# A nanobody against a RelE/StbE toxin

The target is the RelE/StbE replicon stabilization toxin from the PVC group.

Target sequence: MIKKYNIEIKRSAEKEIKKLNKSELKRVLKKIDDLSTNPKGHDSIKLSNKNEYRVRVGKYRILYEILDQTFTIVVVKVGHRKNVYDF

Starting nanobody, numbered sequentially along the chain: QVQLQESGGGLVQAGGSLRLSCAASGYTKGIRVMGWYRQAPGKEREFVAAIYQNIYDEYADSVKGRFTISRDNAKNTVYLQMNSLKPEDTAVYYCAAFPGFTLSDGYWGQGTQVTVSS

Predicted structure:
């Protein structure tokens, strides 16, 4: 049985995902699914904060936190790589 | 383990409306998508509508503009408001719940009959 993390998506990140066109939105949601079973893959970049990570999906980046004690991933931000600052 | 209970089916005249409900119980924290499928006699089960958390609603082309999916997260209940019903909408409607956004490994209800008379 594959261990799956619960997914929470912050309201601000939901708003960001809603702005994507249908194909981009589907790709982002698919990547979030993949994180639930592989949260620290080769394409994940750990940020200076202990619990924060970043992955890329095409032109976009997903910022998320991993809460290992509760097996939970919190999607914090989804943004275009050109518009993402210090994350 | 997730259990789904549909309600709201029945007999209605063409042009009429029905509202289906689907209440989820059990371990619902992991559910990402809830939706509706339907199966008419002699046909394959087909997608009707799905709601992806608070992000995105999807509809089959045949129901766009007539059907509306909605969700009450506090009650773990999804609704399908069906307006301007046609005889072609006659089918058993199944509620589905999926643990991921890719619509696989889903949980299914027992189905509720909707019959639209001309």
């Amino acid at each position: 049985m594959i261990k799956k993390y619960n997914i929470e998506i912050k309201r601000s990140a939901e708003k960001e995902i809603k702005k994507l066109n249908k194909s981009e939105l589907k790709r982002v949601l698919k990547k979030i699914d993949d994180l639930s079973t592989n949260p620290k893959g080769h394409d994940s970049i750990k940020l200076s904060n202990k619990n924060e990570y970043r992955v890329r999906v095409g032109k976009y980046r997903i910022l998320y936190e991993i809460l290992d004690q509760t097996f939970t991933i919190v999607v914090v931000k989804v943004g275009h790589r050109k518009n993402v600052y210090d994350f | 383990q997730v259990q789904l209970q549909e309600s709201g089916g029945g007999l209605v005249q063409a042009g009429g409306s029905l509202r289906l409900s689907c209440a989820a119980s059990g371990y619902t924290k992991g559910i990402r998508v809830m939706g509706w499928y339907r199966q008419a006699p002699g046909k394959e089960r087909e997608f009707v509508a799905a709601i992806y958390q608070n992000i995105y609603d999807e509809y089959a082309d045949s129901v766009k503009g007539r059907f509306t999916i909605s969700r009450d997260n506090a009650k773990n209940t999804v609704y399908l408001q069906m307006n301007s019903l046609k005889p072609e909408d006659t089918a058993v409607y199944y509620c589905a719940a999926f643990p991921g956004f890719t619509l696989s490994d889903g949980y299914w209800g027992q189905g509720t009959q909707v019959t639209v008379s001309s």

All structures and outcomes here are computed, and none comes from a measurement.

## Position 99 and the CDR2 contacts with target lysines

What is the expected binding outcome of Pro99→Leu in the binder's CDR3?

Probably little change. Pro99 only grazes target Lys4, and leucine makes no lasting contact. Binder Tyr56 loses its hydrogen bond to target Lys22 without apparent cost. The starting design remains the running best.

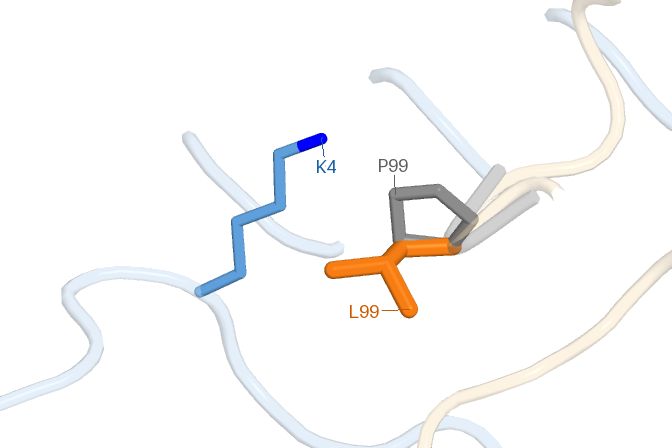
Pro99→Leu beside Lys4, with the old side chain gray, the new one orange and the target's residues blue. These views use one predicted model apiece and draw its polar contacts as dashes; some don't hold up in repeat predictions, and the text doesn't count them.

Does Tyr56→Asp in CDR2 weaken predicted binding?

Yes, greatly. Tyr56 hydrogen-bonds to target Lys22 and lies against Lys22, Leu25 and Lys26. With aspartate, no reliable binding pose emerges. An acid might seem suited to lysines, but this one probably cannot replace the ring's broad contact.

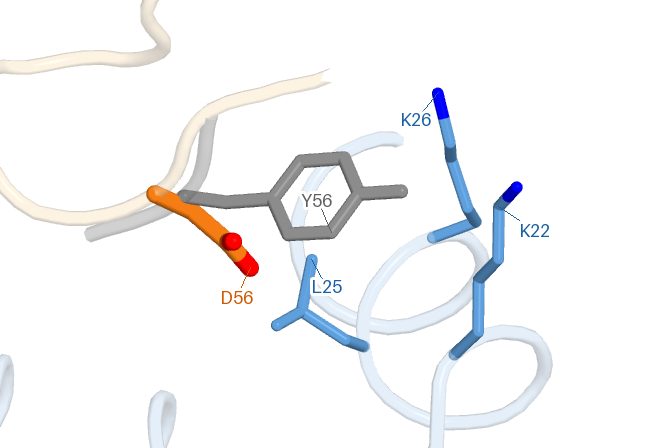
Tyr56→Asp, overlaid on the earlier pose, with target Lys22, Leu25 and Lys26.

Is the Tyr56→Glu variant predicted to bind more poorly than the running best?

Yes, far more poorly. Glutamate reaches further than aspartate, yet also yields no convincing pose. Covering target Leu25 and the lysines' hydrocarbon stems seems to matter more here than matching their charge.

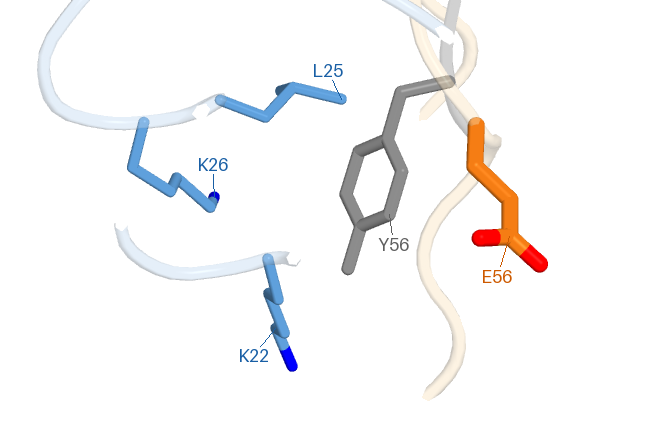
Tyr56→Glu, overlaid on the earlier pose, with target Lys22, Leu25 and Lys26.

What does Glu58→Leu in CDR2 do to predicted affinity?

It reduces it sharply. Glu58 forms a salt bridge with target Lys26, which leucine cannot do, and the variant's placement becomes uncertain. This position probably does need charge pairing.

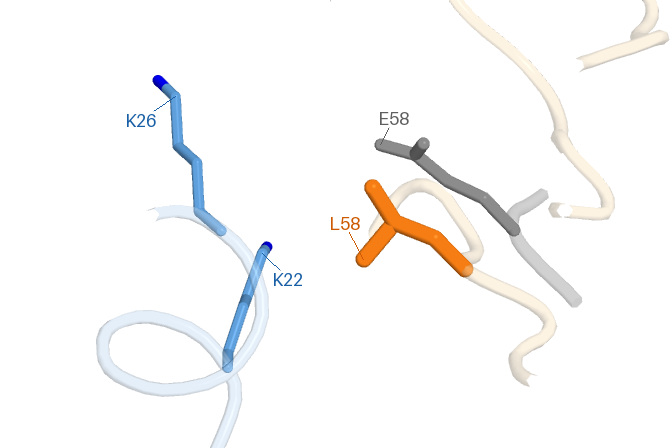
Glu58→Leu near target Lys22 and Lys26.

Is Tyr56→Arg likely to harm binding?

Yes, though less than the acids. Arginine keeps contact with target Leu25, touches Lys18 and hydrogen-bonds to the backbone of Ile17 and Leu20. Neighboring binder residues gain packing, but Glu58 loses its salt bridge to target Lys26. The long side chain may partly replace the ring while bringing positive charge to an already positive patch.

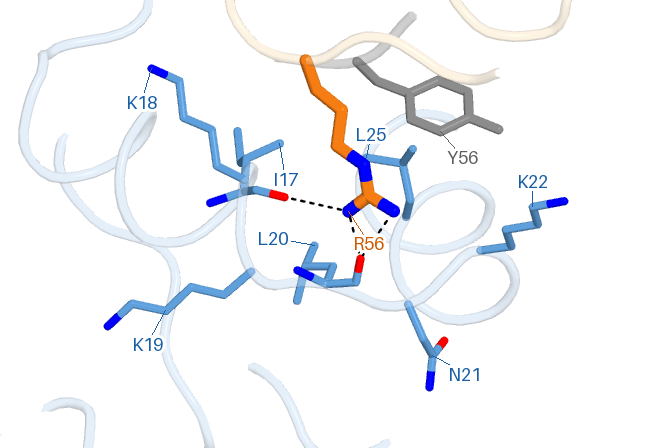
Tyr56→Arg with target Ile17, Lys18, Leu20, Lys22 and Leu25.

## Around target Leu25, Leu29 and Asp33

What outcome is expected from Gly100→Leu in CDR3?

Probably improved binding. Glycine hardly reaches target Asp33, whereas leucine rests against it, and binder Thr102 gains a further hydrogen bond to that aspartate. Tyr56's bond to target Lys22 disappears, but the added side chain may fill a gap and steady the loop. This variant becomes the running best.

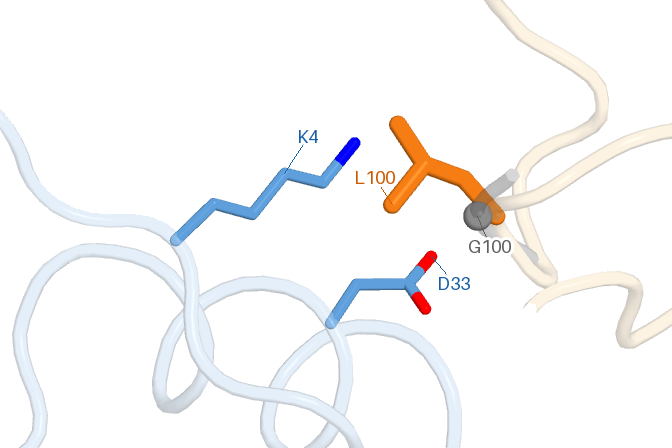
Gly100→Leu with target Lys4 and Asp33.

Does Tyr56→Ser make the nanobody a weaker binder in the prediction?

Yes, much weaker. In the running best, Tyr56 packs against target Leu25, and serine leaves no dependable pose. A hydroxyl without the ring's bulk is apparently not enough.

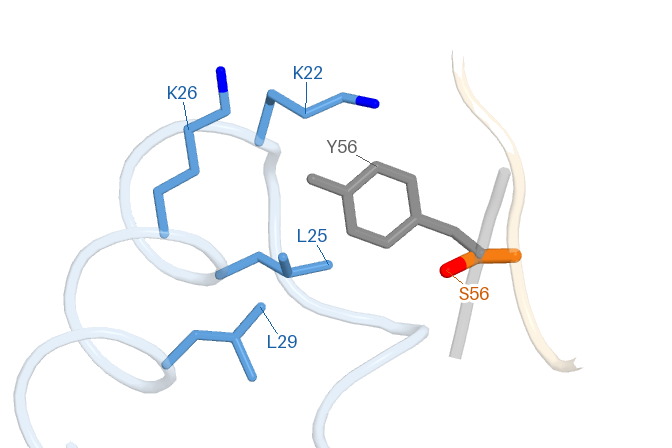
Tyr56→Ser, overlaid on the earlier pose, with target Lys22, Leu25, Lys26 and Leu29.

Is the CDR3 variant Phe101→Arg expected to be a poorer binder than the running best?

Yes, by a wide margin. Phe101 sits against target Ile9, Leu29 and Asp33, and its backbone hydrogen-bonds to Asp33. Arginine could in principle pair with that aspartate, but no credible complex forms. The largely hydrophobic site probably resists a charge.

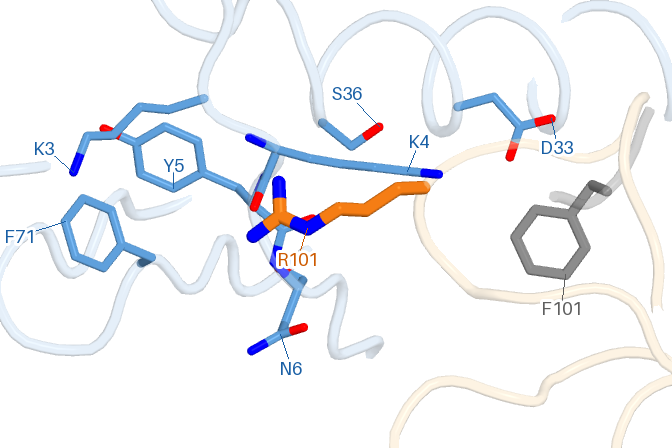
Phe101→Arg, overlaid on the earlier pose, with target residues including Tyr5, Asp33 and Ser36.

How does Tyr52→Gln in CDR2 affect computed affinity?

It lowers it greatly, and the pose becomes unreliable. Tyr52 only brushes target Leu29, so its contacts do not explain the loss. The ring may support the shape of the binder's loops.

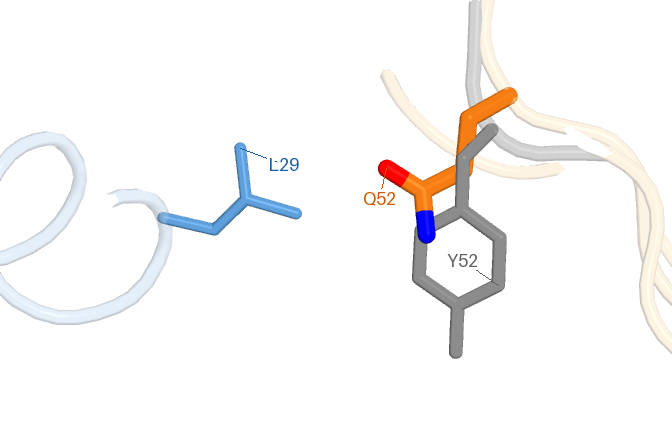
Tyr52→Gln, overlaid on the earlier pose, beside target Leu29.

Is Phe101→Ser likely to be harmful to binding?

Yes, very. Serine is too small to cover target Ile9 and Leu29 as the ring does, and no trustworthy pose results. Together with the arginine variant, this suggests that the position needs hydrophobic bulk.

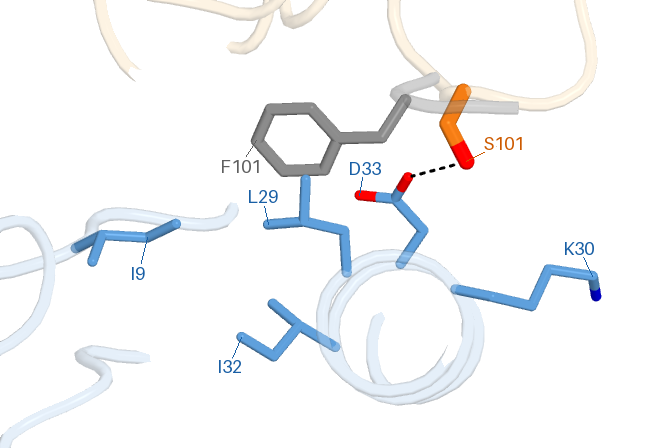
Phe101→Ser with target Ile9, Leu29, Ile32 and Asp33.

What is the expected effect of Arg32→Asn in CDR1?

Probably much diminished binding. Arg32 lies along target Ile7 and forms a salt bridge with Asp33, while the short, neutral asparagine scarcely reaches Ile7. Binder Tyr56 gains some packing, but Phe101 loses target Leu29, and Thr102 loses target Lys30 and a hydrogen bond to Asp33. Arginine's reach and charge may help seat CDR3 as well.

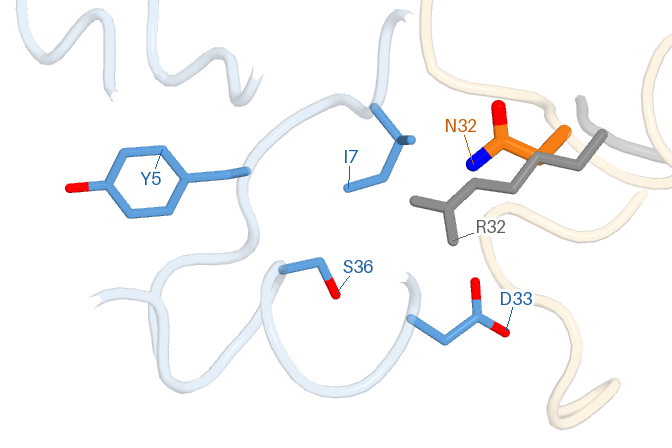
Arg32→Asn with target Tyr5, Ile7, Asp33 and Ser36.

## CDR2 beside target Glu14

Does Ile55→Glu weaken modelled binding?

Yes, severely. Ile55 nestles against target Glu14 and Ile17, and the glutamate variant has no well-defined pose. Its charge probably suits neither the acidic neighbor nor the hydrophobic one.

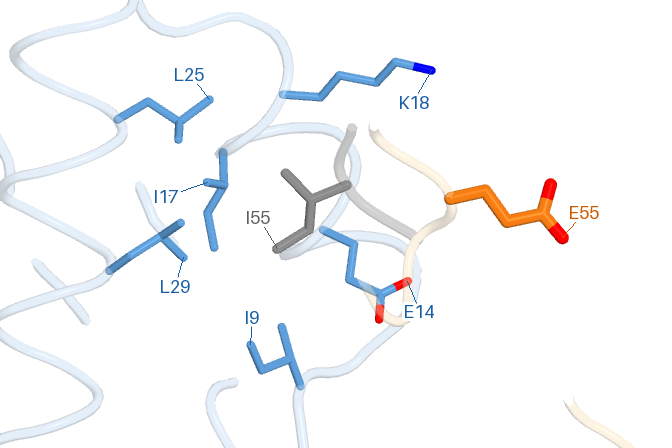
Ile55→Glu, overlaid on the earlier pose, with target Ile9, Glu14 and Ile17.

Is the Asn54→Thr variant predicted to bind more poorly than the running best?

Yes. Asn54 touches target Glu14 and hydrogen-bonds to it, whereas threonine makes only a backbone hydrogen bond to target Lys18. The asparagine amide seems the better partner for the glutamate.

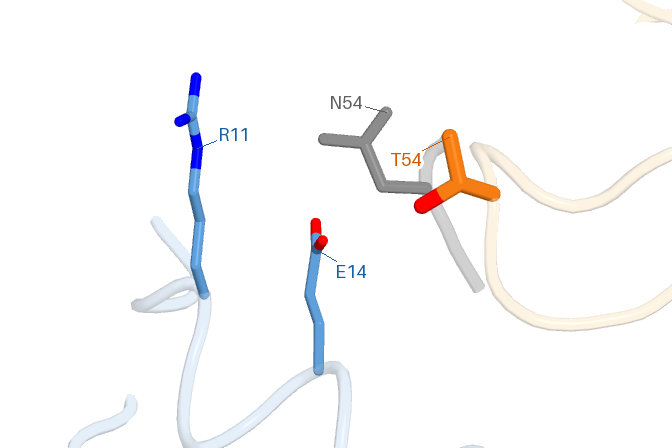
Asn54→Thr near target Arg11 and Glu14.

## CDR3 beside target Asp33

What does Leu100→Met do to predicted affinity?

It raises it. Both side chains rest on target Asp33, so the contacts offer no clear reason, although unbranched, flexible methionine may fit more comfortably. Met100 is carried forward in the new running best.

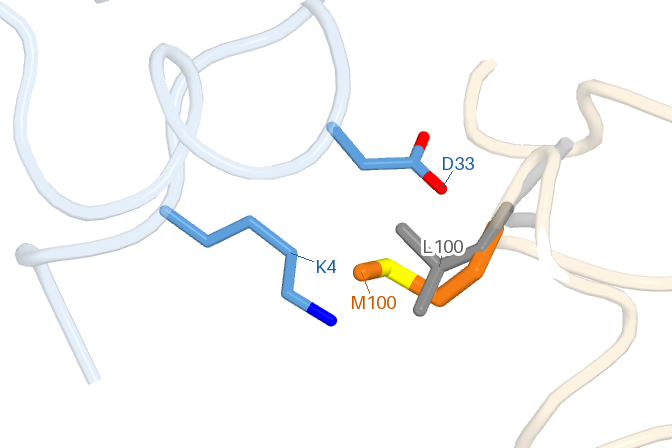
Leu100→Met with target Lys4 and Asp33.

Is Thr102→Ala likely to hurt binding?

Yes, badly. Thr102 packs against target Lys30 and hydrogen-bonds to Asp33 through both backbone and side chain. Alanine keeps no stable contact, and binder Arg32 loses a hydrogen bond to target Ser36. The threonine hydroxyl probably helps anchor the loop.

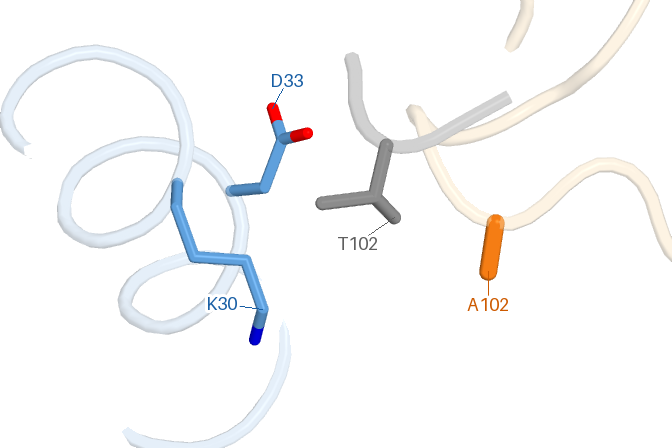
Thr102→Ala with target Lys30 and Asp33.

## CDR2 together with the other loops

What is the expected binding outcome of Tyr27→Leu/Asn54→Phe?

Probably diminished binding. In CDR1, leucine gives up Tyr27's faint contact with target Asn6. Where Asn54 touches only target Glu14, Phe54 also reaches Ile9 and Lys18, with a backbone hydrogen bond to the latter. However, binder Ile55 trades target Glu14 for Leu29, Phe101 loses target Ile9, and Arg32 loses its bond to target Ser36. The new ring may displace its neighbors, but the two substitutions' effects cannot be separated.

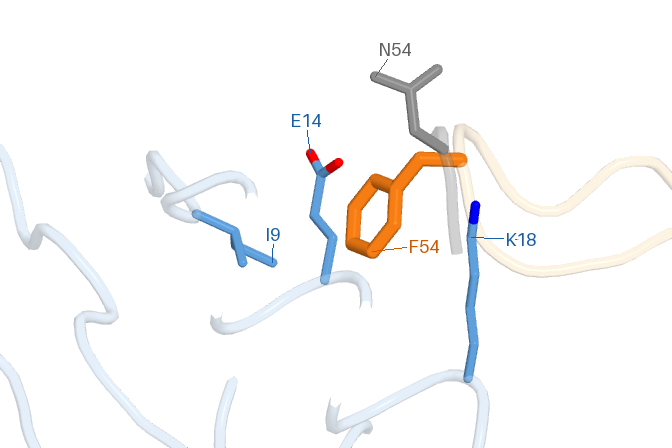
Asn54→Phe with target Ile9, Glu14 and Lys18.

Does Tyr56→Phe/Met100→Ile make for a weaker predicted binder?

Yes, weaker. Phe56 keeps target Leu25 but exchanges Lys22 for Leu29, while Ile100 rests on target Asp33 as methionine does. Binder Ile55 loses contact with target Glu14, and Thr102 loses a hydrogen bond to Asp33. The missing hydroxyl, isoleucine's branching near the backbone, or both could be responsible.

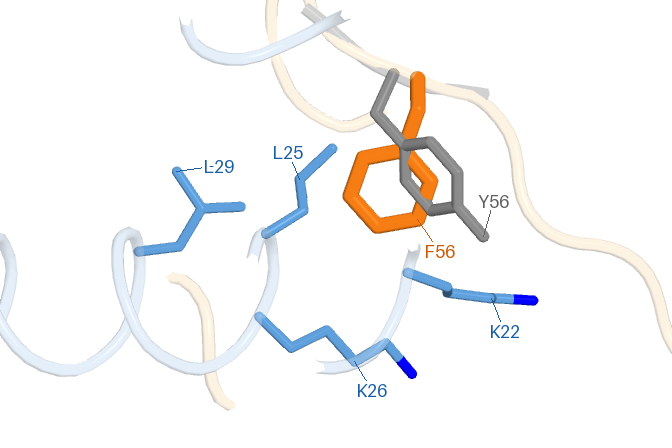
Tyr56→Phe with target Lys22, Leu25, Lys26 and Leu29.

Is the Ile55→Leu/Pro99→Leu variant expected to bind more poorly than the running best?

No, it is predicted to bind better. Leu55 keeps isoleucine's contacts with target Glu14 and Ile17 and adds Ile9, which binder Phe101 no longer touches. Leu99 just skims target Lys4, where proline has no lasting contact. Pro99→Leu alone changes little in the starting design, which points toward Leu55, but that substitution is never tested alone. Both are kept.

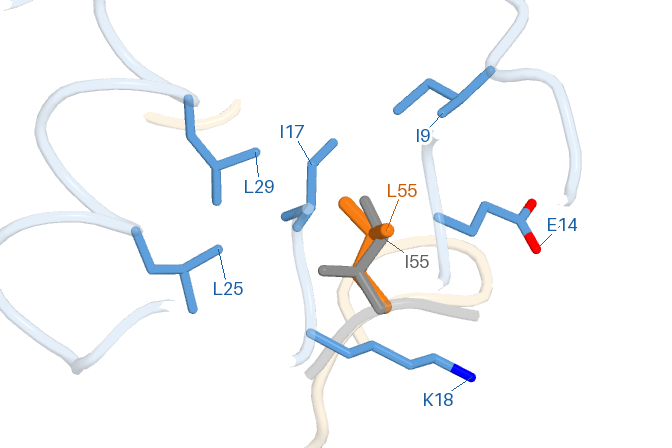
Ile55→Leu with target Ile9, Glu14 and Ile17.

## What the target wants from a binder

The best design overall carries Ile55→Leu/Pro99→Leu/Gly100→Met. It is predicted to bind far better than the starting design, with a confidently modelled interface.

Final sequence: QVQLQESGGGLVQAGGSLRLSCAASGYTKGIRVMGWYRQAPGKEREFVAAIYQNLYDEYADSVKGRFTISRDNAKNTVYLQMNSLKPEDTAVYYCAAFLMFTLSDGYWGQGTQVTVSS

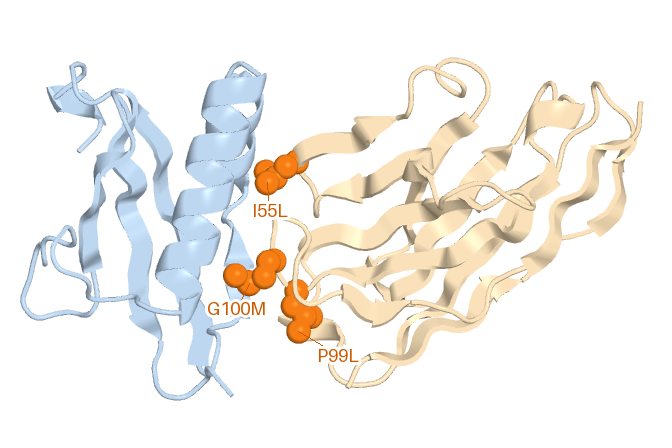
The whole final complex, with the target pale blue, the binder pale orange and side chains that differ from the start shown as orange spheres.

The predictions favor a binder that surrounds target Asp33. Arg32 supplies a long, positive side chain for a salt bridge, Thr102 a hydroxyl, and Phe101 a backbone hydrogen bond plus a ring against target Leu29 and Ile32. At position 100, methionine is preferred to leucine, and leucine to glycine.

In CDR2, they favor the Asn54 amide beside target Glu14, a hydrophobic residue at 55 against target Ile9 and Ile17, and tyrosine at 56 over target Leu25. Glu58 supplies an acid for a target lysine, Lys26 at the start and Lys22 in the final design. Tyr52 is worth keeping despite its slight contact, while position 99 accepts proline or leucine.

The predictions disfavor charges at binder positions 55, 56 and 101, even where an opposite charge lies nearby. They also disfavor small replacements for Tyr56 or Phe101, and the loss of the charged or hydrogen-bonding groups of Arg32, Glu58 and Thr102.